# Mutations in a minibinder against a Solitalea DinB-like protein

The starting design was a 75-residue minibinder that lay against a DinB-like domain-containing protein from Solitalea, using its first and third helices and adjoining loops. All structures and binding outcomes described here were computed, not measured.

Target sequence: MEILEINTALVEQFEQTFDAFAKQLNRFDSNNIDKQPAFGGWSAGEVAEHIIKATKGVPDESTKEPDRPYDQHVEAVKILFQDFATKLNAPAFVLPEKKKHDLSALLKDLNRNKNLHIEIIQTKDLKQVCLGYEFPRFGFFTRYEWLMFALYHVQRHTHQLKEIYESI

Starting binder sequence: MSEEQEEREILLLRALIMMEPYSPEKILELFEYFVKDKEISKEQAEKFIQFAKFILDDEELAEKMKEILEKVEKE

The predicted pose of the binder on its target:
Amino acid sequence: MEILEINTALVEQFEQTFDAFAKQLNRFDSNNIDKQPAFGGWSAGEVAEHIIKATKGVPDESTKEPDRPYDQHVEAVKILFQDFATKLNAPAFVLPEKKKHDLSALLKDLNRNKNLHIEIIQTKDLKQVCLGYEFPRFGFFTRYEWLMFALYHVQRHTHQLKEIYESI
Amino acid sequence: MSEEQEEREILLLRALIMMEPYSPEKILELFEYFVKDKEISKEQAEKFIQFAKFILDDEELAEKMKEILEKVEKE
């Protein structure tokens, strides 16, 4: 029961989080989706591309039983995405390689990635440790921890899209 | 691992996942700086390379990071 309640809540969080990102992205159009903000950095299209690449799944090609709490690293991961303004204060920069993005294609890919994660949540043991790749500094994450990383990552970049839209 | 090394690893990790404040070129400069001055270990550098390649799906960045690590090791 407790695990079922956690999985249900996580599905709702993924739906809400991806839909909020998509809502912010959908404010852009073909004229401005690739426009660099005045403060520098990525365009909205580049932010979306980054998220799509970073949300293709979890590194669970092999797994093992946990020897620790399944959510041990979640708070530390959440802190990574807080606005700590450690202020890497690099001057705003240099446009990345120019790419042209199609809003409709980006939204389709985001929806596919959302549904992939929902399928993972609904069909797999989230307590299992994923042995594909380590999270630097923290080691091997459970499926749950990788899912929470994805959730916070999308939420952080949703805030970034709001800032970009307001500046263009 | 020293407190200073931990701070540097967190800085690099945040730079990679955020990428917003840094171009790929700047991220590579930061990575080379940390590896060259041994502020992160070879083992940790390899984990950051794997993260870029497989978690962020950025093959080009990961390959350039690997080239930097190999270059520094030969020196």
């Amino acid at each position: 029961m407790e695990i079922l309640e956690i999985n249900t809540a996580l599905v709702e969080q993924f739906e809400q989080t991806f839909d909020a990102f998509a809502k912010q992205l959908n404010r852009f159009d073909s004229n401005n989706i690739d426009k660099q903000p005045a403060f520098g950095g990525w365009s909205a299209g580049e932010v979306a591309e980054h998220i799509i690449k970073a949300t293709k799944g979890v590194p669970d090609e092999s797994t093992k039983e946990p020897d620790r709490p399944y959510d041990q690293h979640v708070e530390a991961v959440k802190i990574l995405f807080q606005d700590f303004a450690t202020k890497l204060n690099a001057p705003a920069f240099v446009l990345p390689e120019k790419k042209k993005h199609d809003l409709s294609a980006l939204l389709k890919d985001l929806n596919r990635n959302k549904n992939l994660h929902i399928e993972i949540i609904q069909t797999k043991d989230l307590k299992q440790v994923c042995l594909g790749y380590e999270f630097p500094r923290f080691g091997f994450f459970t499926r749950y921890e990788w899912l929470m990383f994805a959730l916070y990552h999308v939420q952080r970049h949703t805030h970034q899209l709001k800032e970009i839209y307001e500046s263009i | 691992m020293s407190e200073e090394q931990e701070e540097r690893e967190i800085l690099l990790l945040r730079a990679l996942i955020m990428m917003e404040p840094y171009s790929p070129e700047k991220i590579l400069e930061l990575f080379e700086y940390f590896v060259k001055d041994k502020e992160i270990s070879k083992e940790q550098a390899e984990k950051f390379i794997q993260f870029a390649k497989f978690i962020l799906d950025d093959e080009e960045l990961a390959e350039k990071m690997k080239e930097i690590l190999e270059k520094v090791e030969k020196e």

Binder helix 1 rested on target Leu80, Phe81 and Phe84, and the backbone of binder Ile17 hydrogen-bonded to target His50 and His153. Helix 3 covered target residues 133–136, Trp146 and Phe149. Each mutant was built from, and compared with, the best design so far, termed the reference.

## 1. Met19Gly

Binder Met19, in the loop after helix 1, lay against target Trp42. Predicted binding after Met19Gly was weaker. Glycine scarcely reached the indole ring, and binder Arg14 left target Phe84. The lost packing probably outweighed a new backbone hydrogen bond from binder Ile17 to target His157.

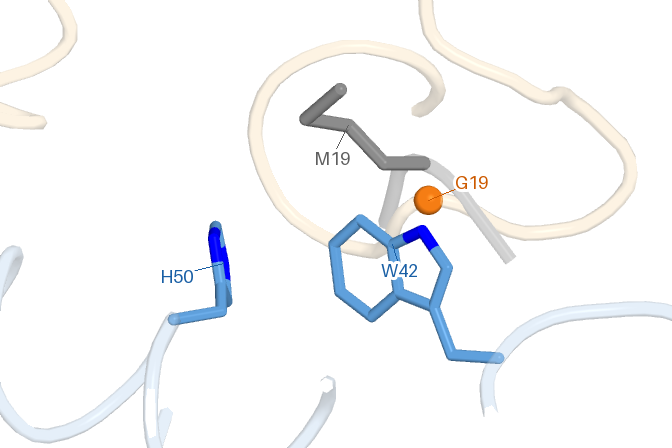
Met19Gly near target Trp42 and His50, with the old side chain gray, the new one orange and target residues blue. Only one of the repeated predictions is pictured each time, with dashes for its possible hydrogen bonds; the discussion ignores those that don't recur across predictions.

## 2. Lys53Phe

Binder Lys53, in helix 3, had no persistent contact with the target. The Lys53Phe mutant was expected to bind far more weakly than the reference. No reliable bound arrangement emerged, a result the contacts did not explain.

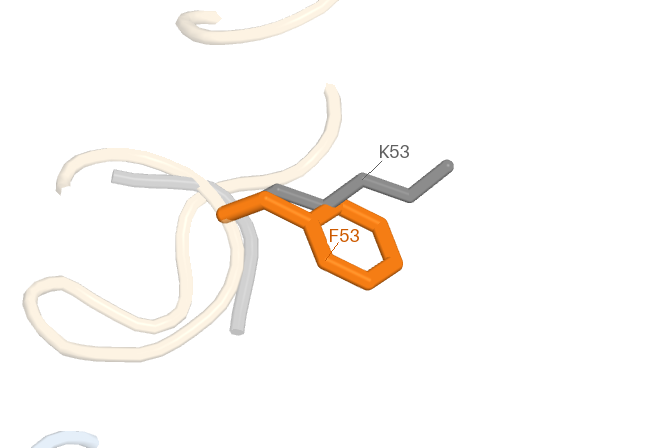
Lys53Phe overlaid on the reference pose, with no target residue near enough to draw.

## 3. Met19Phe + Phe51Trp + Phe54Asn

Binder Met19 touched target Trp42. In helix 3, Phe51 sat among target Phe135, Pro136, Trp146 and Phe149, and Phe54 met target Tyr133. Set against the reference, this mutant was a far weaker predicted binder. It could not be placed with confidence. Enlarging one helix 3 ring while making the other position polar may have spoiled the hydrophobic fit, although no mutation was isolated.

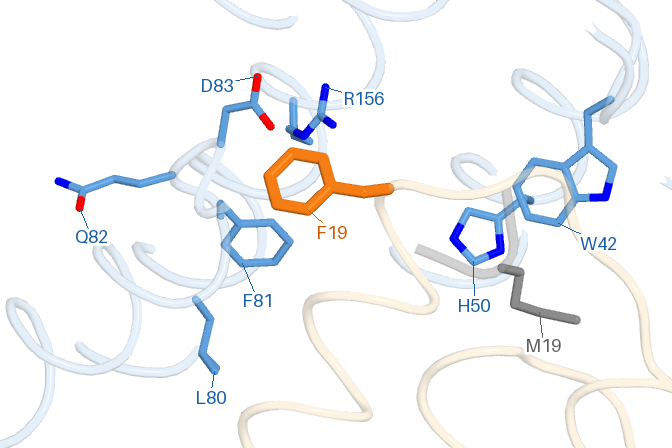
Met19Phe overlaid on the reference pose, near target Trp42, His50, Phe81 and Arg156.

## 4. Met18Asp + Met19Gly + Phe48Tyr

Binder Met18, at the end of helix 1, touched target Phe81 and Arg156. Met19 contacted target Trp42, and Phe48, in helix 3, contacted target Pro136. When these mutations were introduced, modelled binding improved, and the mutant became the reference.

Asp18 formed a salt bridge with target Arg156, Gly19 only grazed Trp42, and Tyr48 stayed on Pro136. Binder Gln50 reached target Tyr133, and binder Phe54 added target Pro59 and Trp146. Since Met19Gly alone had been unfavorable, the gain presumably required at least one other mutation. The new charge pair was a plausible, unproven contributor.

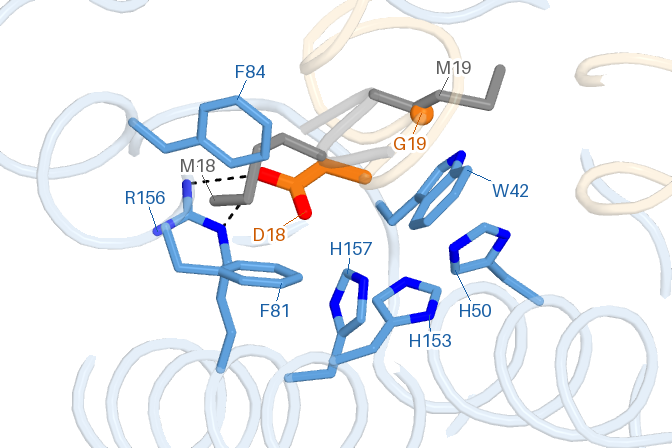
Met18Asp and Met19Gly with target Trp42, Phe81, His153 and Arg156.

## 5. Arg14Glu

Binder Arg14, in helix 1, lay on target Phe84 and Leu88, close to the like-charged target Arg156. Adding Arg14Glu was predicted to weaken binding. Glutamate kept Phe84 but lost Leu88, suggesting that arginine's reach mattered more than relieving charge repulsion.

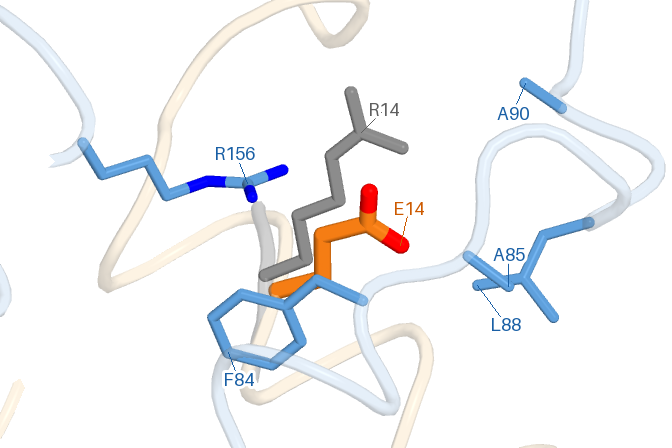
Arg14Glu with target Phe84, Leu88 and Arg156.

## 6. Phe54Ile

Binder Phe54 spanned target Pro59, Tyr133 and Trp146. Computed binding after Phe54Ile was much weaker. Isoleucine retained only Tyr133, the binder shifted, and its Phe51 lost target Pro136 and Trp146. A flat aromatic ring probably seated helix 3 better than a shorter, branched side chain.

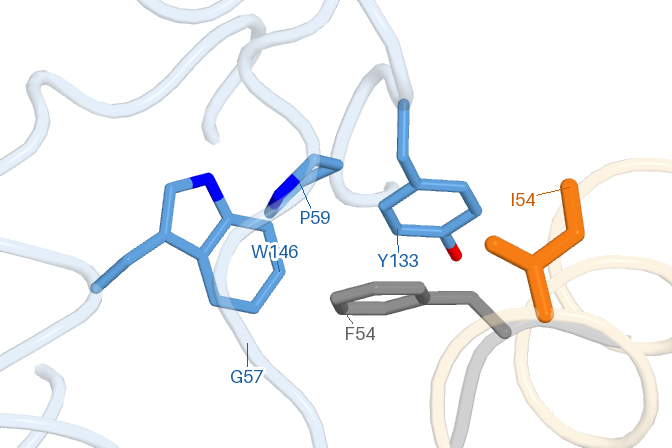
Phe54Ile with target Pro59, Tyr133 and Trp146.

## 7. Leu11Tyr + Glu20Asp + Phe51Met

Binder Leu11, in helix 1, touched target Leu88, and the loop residue Glu20 touched target Gly41 and Trp42. Binder Phe51 contacted target Phe135, Pro136 and Trp146. The mutant was expected to show far weaker binding than the reference.

Tyr11 kept Leu88, while Asp20 exchanged its packing for a hydrogen bond to target Gln160. Met51 gained target Tyr133 but lost Trp146. Poorer aromatic packing may have contributed, but the three effects could not be separated.

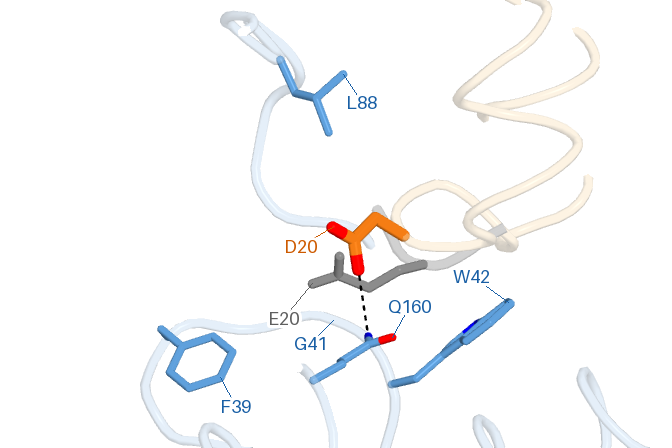
Glu20Asp with target Gly41, Trp42 and Gln160.

## 8. Gln50Trp

Binder Gln50, in helix 3, rested on target Tyr133. Relative to the reference, Gln50Trp was a much weaker binder in the model. Tryptophan found no lasting contact, and binder Phe54 lost target Pro59 and Trp146. The bulky indole apparently could not take glutamine's place against the tyrosine.

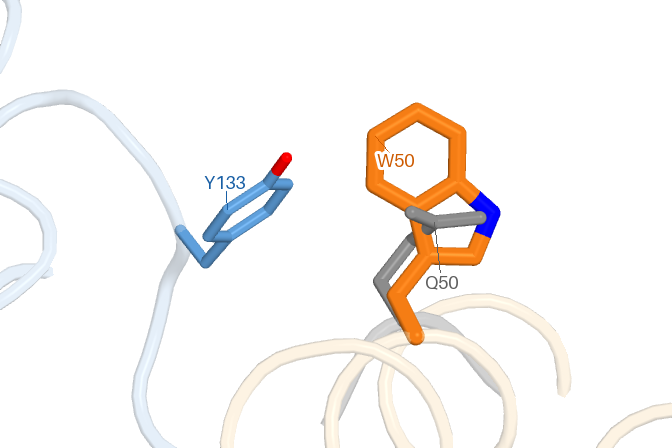
Gln50Trp beside target Tyr133.

## 9. Ile10Pro + Leu13Ile + Tyr22Arg

In binder helix 1, Ile10 touched target Asp83 and Phe84, and Leu13 touched target Leu80, Phe84, Pro136 and Arg137. Binder Tyr22, in the following loop, grazed target Phe93. With these mutations introduced, predicted binding fell sharply. No dependable complex was obtained. Proline lacks the amide hydrogen that helices rely on, making it a likely cause, though it was not tested alone.

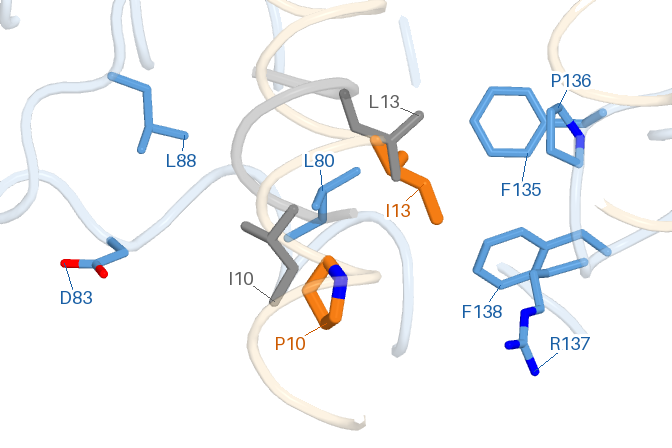
Leu13Ile and Ile10Pro with target Leu80, Asp83, Pro136 and Arg137.

## 10. Asp18Phe + Gly19Trp + Ile55Trp

Binder Asp18 paired with target Arg156, Gly19 hardly touched target Trp42, and Ile55, in helix 3, met target Phe149. Adding these three aromatics was predicted to make binding far weaker.

Phe18 contacted target Phe81 and Arg156, Trp19 reached Trp42, and Trp55 touched target Ala54, Tyr133, Phe149 and His153. However, the salt bridge vanished, the binder moved, and its Gln50 and Phe54 lost contacts. The combined bulk probably displaced it.

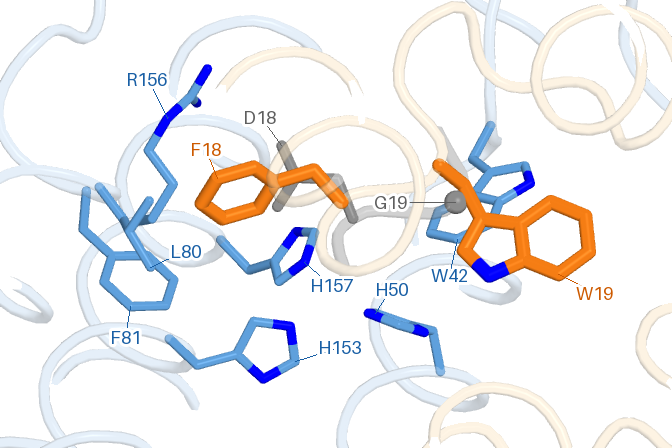
Asp18Phe and Gly19Trp with target Trp42, Phe81 and Arg156.

## 11. Phe51Asn

Binder Phe51 nestled against target Phe135, Pro136 and Trp146. Modelled binding after Phe51Asn was far weaker. The mutant had no well-defined placement, presumably because a small polar amide could not fill this hydrophobic site.

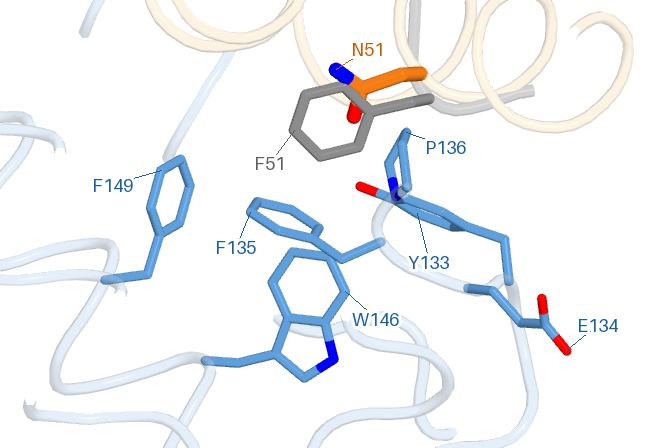
Phe51Asn with target Phe135, Pro136, Trp146 and Phe149.

## 12. Glu9Tyr

Binder Glu9, in helix 1, lay against target Arg137 and formed a salt bridge with it. The Glu9Tyr mutant was expected to bind much more weakly than the reference. Tyrosine preserved the packing but not the salt bridge, suggesting that the negative charge was what mattered.

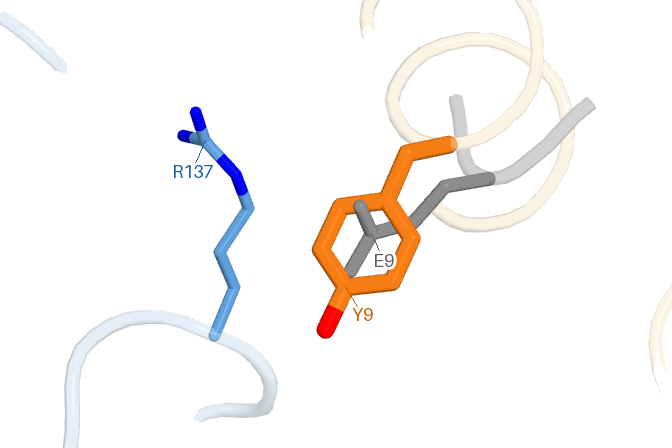
Glu9Tyr beside target Arg137.

## 13. Glu20Gly + Gln44Glu + Lys47Ala

Binder Glu20 contacted target Gly41 and Trp42. In helix 3, Gln44 brushed target Pro136 and Arg137, and Lys47 formed a salt bridge with target Glu134. This mutant was a roughly equivalent predicted binder, and the reference was retained.

Gly20 made only marginal contact, Glu44 made no consistent contact, and Ala47 still touched Glu134. Either the lost interactions mattered little or opposing effects cancelled.

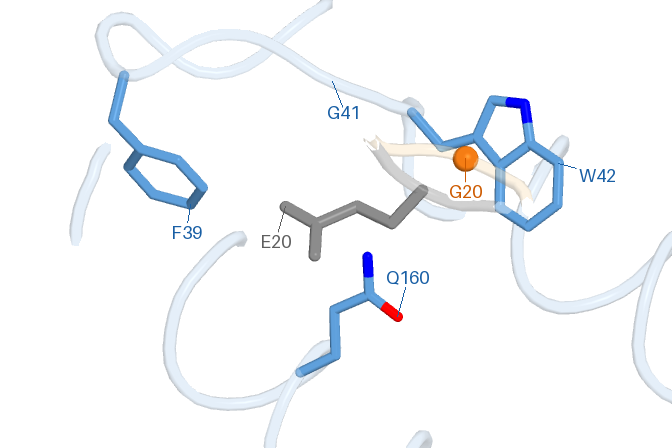
Glu20Gly with target Gly41, Trp42 and Gln160.

## 14. Ile17Tyr + Glu20Ala + Tyr48Gln

Besides its backbone hydrogen bonds, binder Ile17 packed against target Phe81, Phe84, Phe149 and His153. Binder Glu20 touched target Gly41 and Trp42, and binder Tyr48 touched target Pro136. When the three were replaced, computed binding weakened greatly.

Tyr17 kept the hydrogen bonds but packed only against Phe81. Ala20 retained Trp42, and Gln48 retained Pro136. Tyrosine's poor fit in the aromatic cluster was a plausible cause, although it was not isolated.

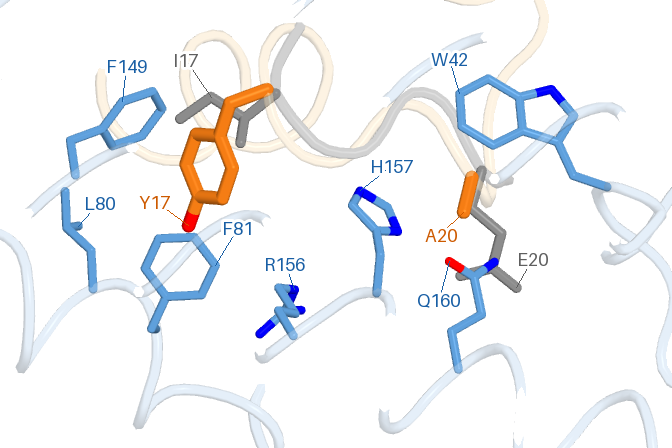
Ile17Tyr and Glu20Ala with target Trp42, Phe81, Phe149 and Gln160.

## 15. Lys47Ala

Binder Lys47 lay against target Glu134, pairing with its charge. Adding Lys47Ala alone was predicted to make binding tighter, and this mutant became the reference.

Alanine touched both Glu134 and target Pro136, and binder Phe51 gained target Tyr133. Meanwhile, binder Phe54 lost target Pro59 and Trp146, and binder Ile55 loosened from target Phe149. A small, helix-favoring residue may have let helix 3 settle against the target loop. The companion mutations in mutant 13 had presumably masked this benefit.

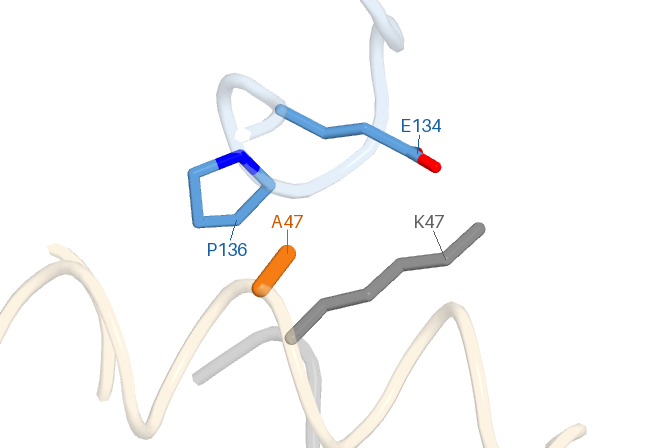
Lys47Ala with target Glu134 and Pro136.

## 16. Ile55Leu

Binder Ile55 now only skimmed the target, around Ala54, Phe149 and His153. Predicted binding after Ile55Leu was weaker. Leucine packed against Ala54 and Phe149, but binder Leu13 lost target Phe84, Glu20 lost a hydrogen bond to target Trp42, and Ala47 lost target Glu134. Closer local packing seemingly came at the expense of the fit elsewhere.

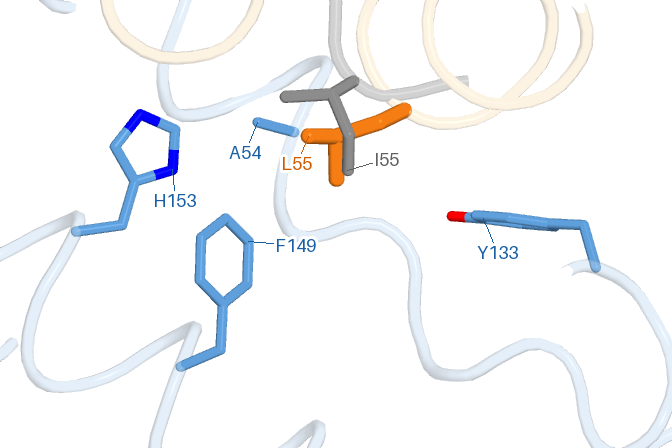
Ile55Leu with target Ala54, Tyr133, Phe149 and His153.

## 17. Lys53Phe

Binder Lys53 still had no regular partner on the target. Here, Lys53Phe was expected to bind on par with the reference, which was kept. Phenylalanine likewise stayed clear of the target. The contrast with mutant 2 suggested a dependence on the surrounding sequence that the contacts did not account for.

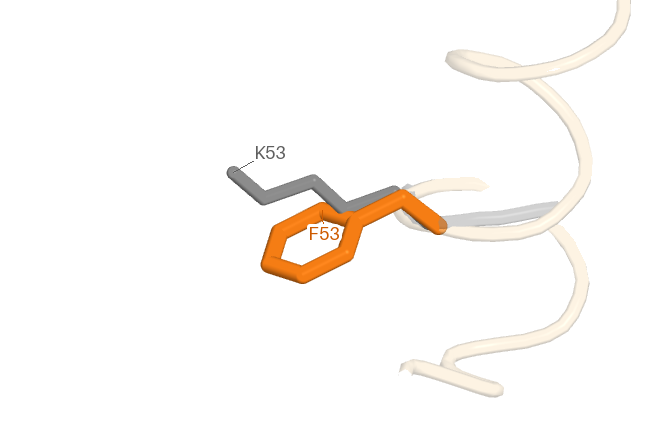
Lys53Phe, with no target residue close enough to show.

## 18. Glu20Gly + Ser23Ala + Asp37Asn

All three binder positions lay in loops. Glu20 packed against target Trp42 and hydrogen-bonded to its backbone and to target Gln160. Ser23 touched target Phe93, and Asp37 had no stable contact. Compared with the reference, this mutant was a far weaker predicted binder.

Gly20 lost both hydrogen bonds, Ala23 kept Phe93, and Asn37 remained off the interface. Binder Leu13, Arg14 and Ile17 all left target Phe84. Losing the glutamate may have loosened helix 1, but Glu20Gly had been tolerated within mutant 13, so the cause remained uncertain.

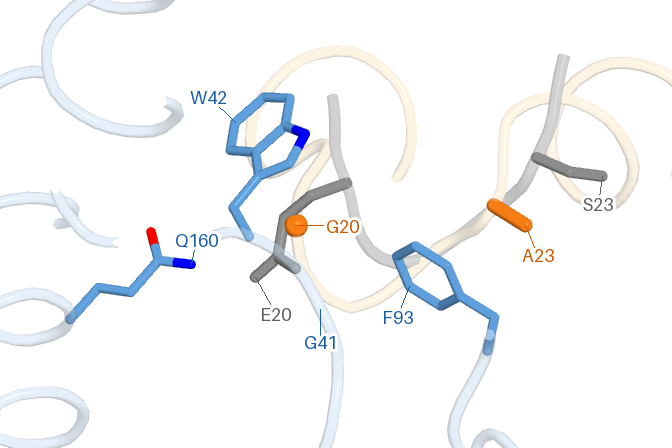
Glu20Gly and Ser23Ala with target Gly41, Trp42, Phe93 and Gln160.

## Final design and target preferences

The best design was mutant 15, carrying Met18Asp + Met19Gly + Lys47Ala + Phe48Tyr. It had a confidently modelled interface and was predicted to bind far better than the starting design.

Final binder sequence: MSEEQEEREILLLRALIDGEPYSPEKILELFEYFVKDKEISKEQAEAYIQFAKFILDDEELAEKMKEILEKVEKE

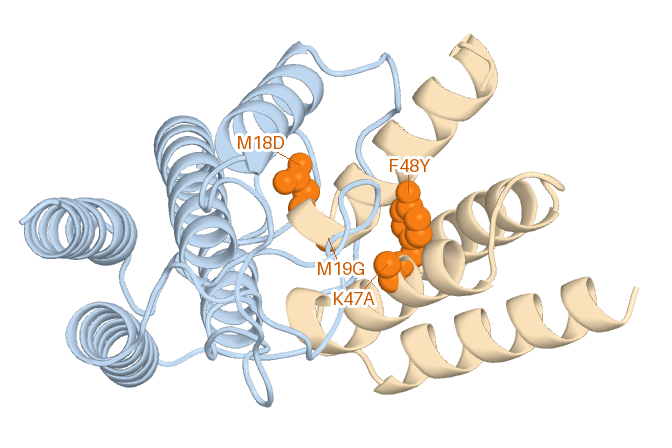
The final complex, with the target pale blue, the binder pale orange and side chains that differ from the start as orange spheres.

The predictions favored two hydrophobic patches flanked by acidic residues. On binder helix 1, aliphatic Ile10, Leu13 and Ile17 covered the region around target Leu80, Phe81 and Phe84, with long Arg14 alongside and the Ile17 backbone bonded to target His50 and His153. On helix 3, phenylalanines at 51 and 54 suited the surface around target Tyr133, Phe135 and Trp146. Alanine was preferred to lysine at 47, glutamine to tryptophan at 50, and isoleucine to leucine at 55.

Binder Glu9 paired with target Arg137 and Asp18 with target Arg156, while Glu20 hydrogen-bonded to target Trp42 and Gln160. Only Glu9 among these was tested by a single mutation.

The predictions argued against a small polar residue at binder position 51, a branched one at 54, loss of charge at 9 and charge reversal at 14. On evidence from combined mutations, they also disfavored proline within helix 1 and bulky aromatics at 17–19 and 55.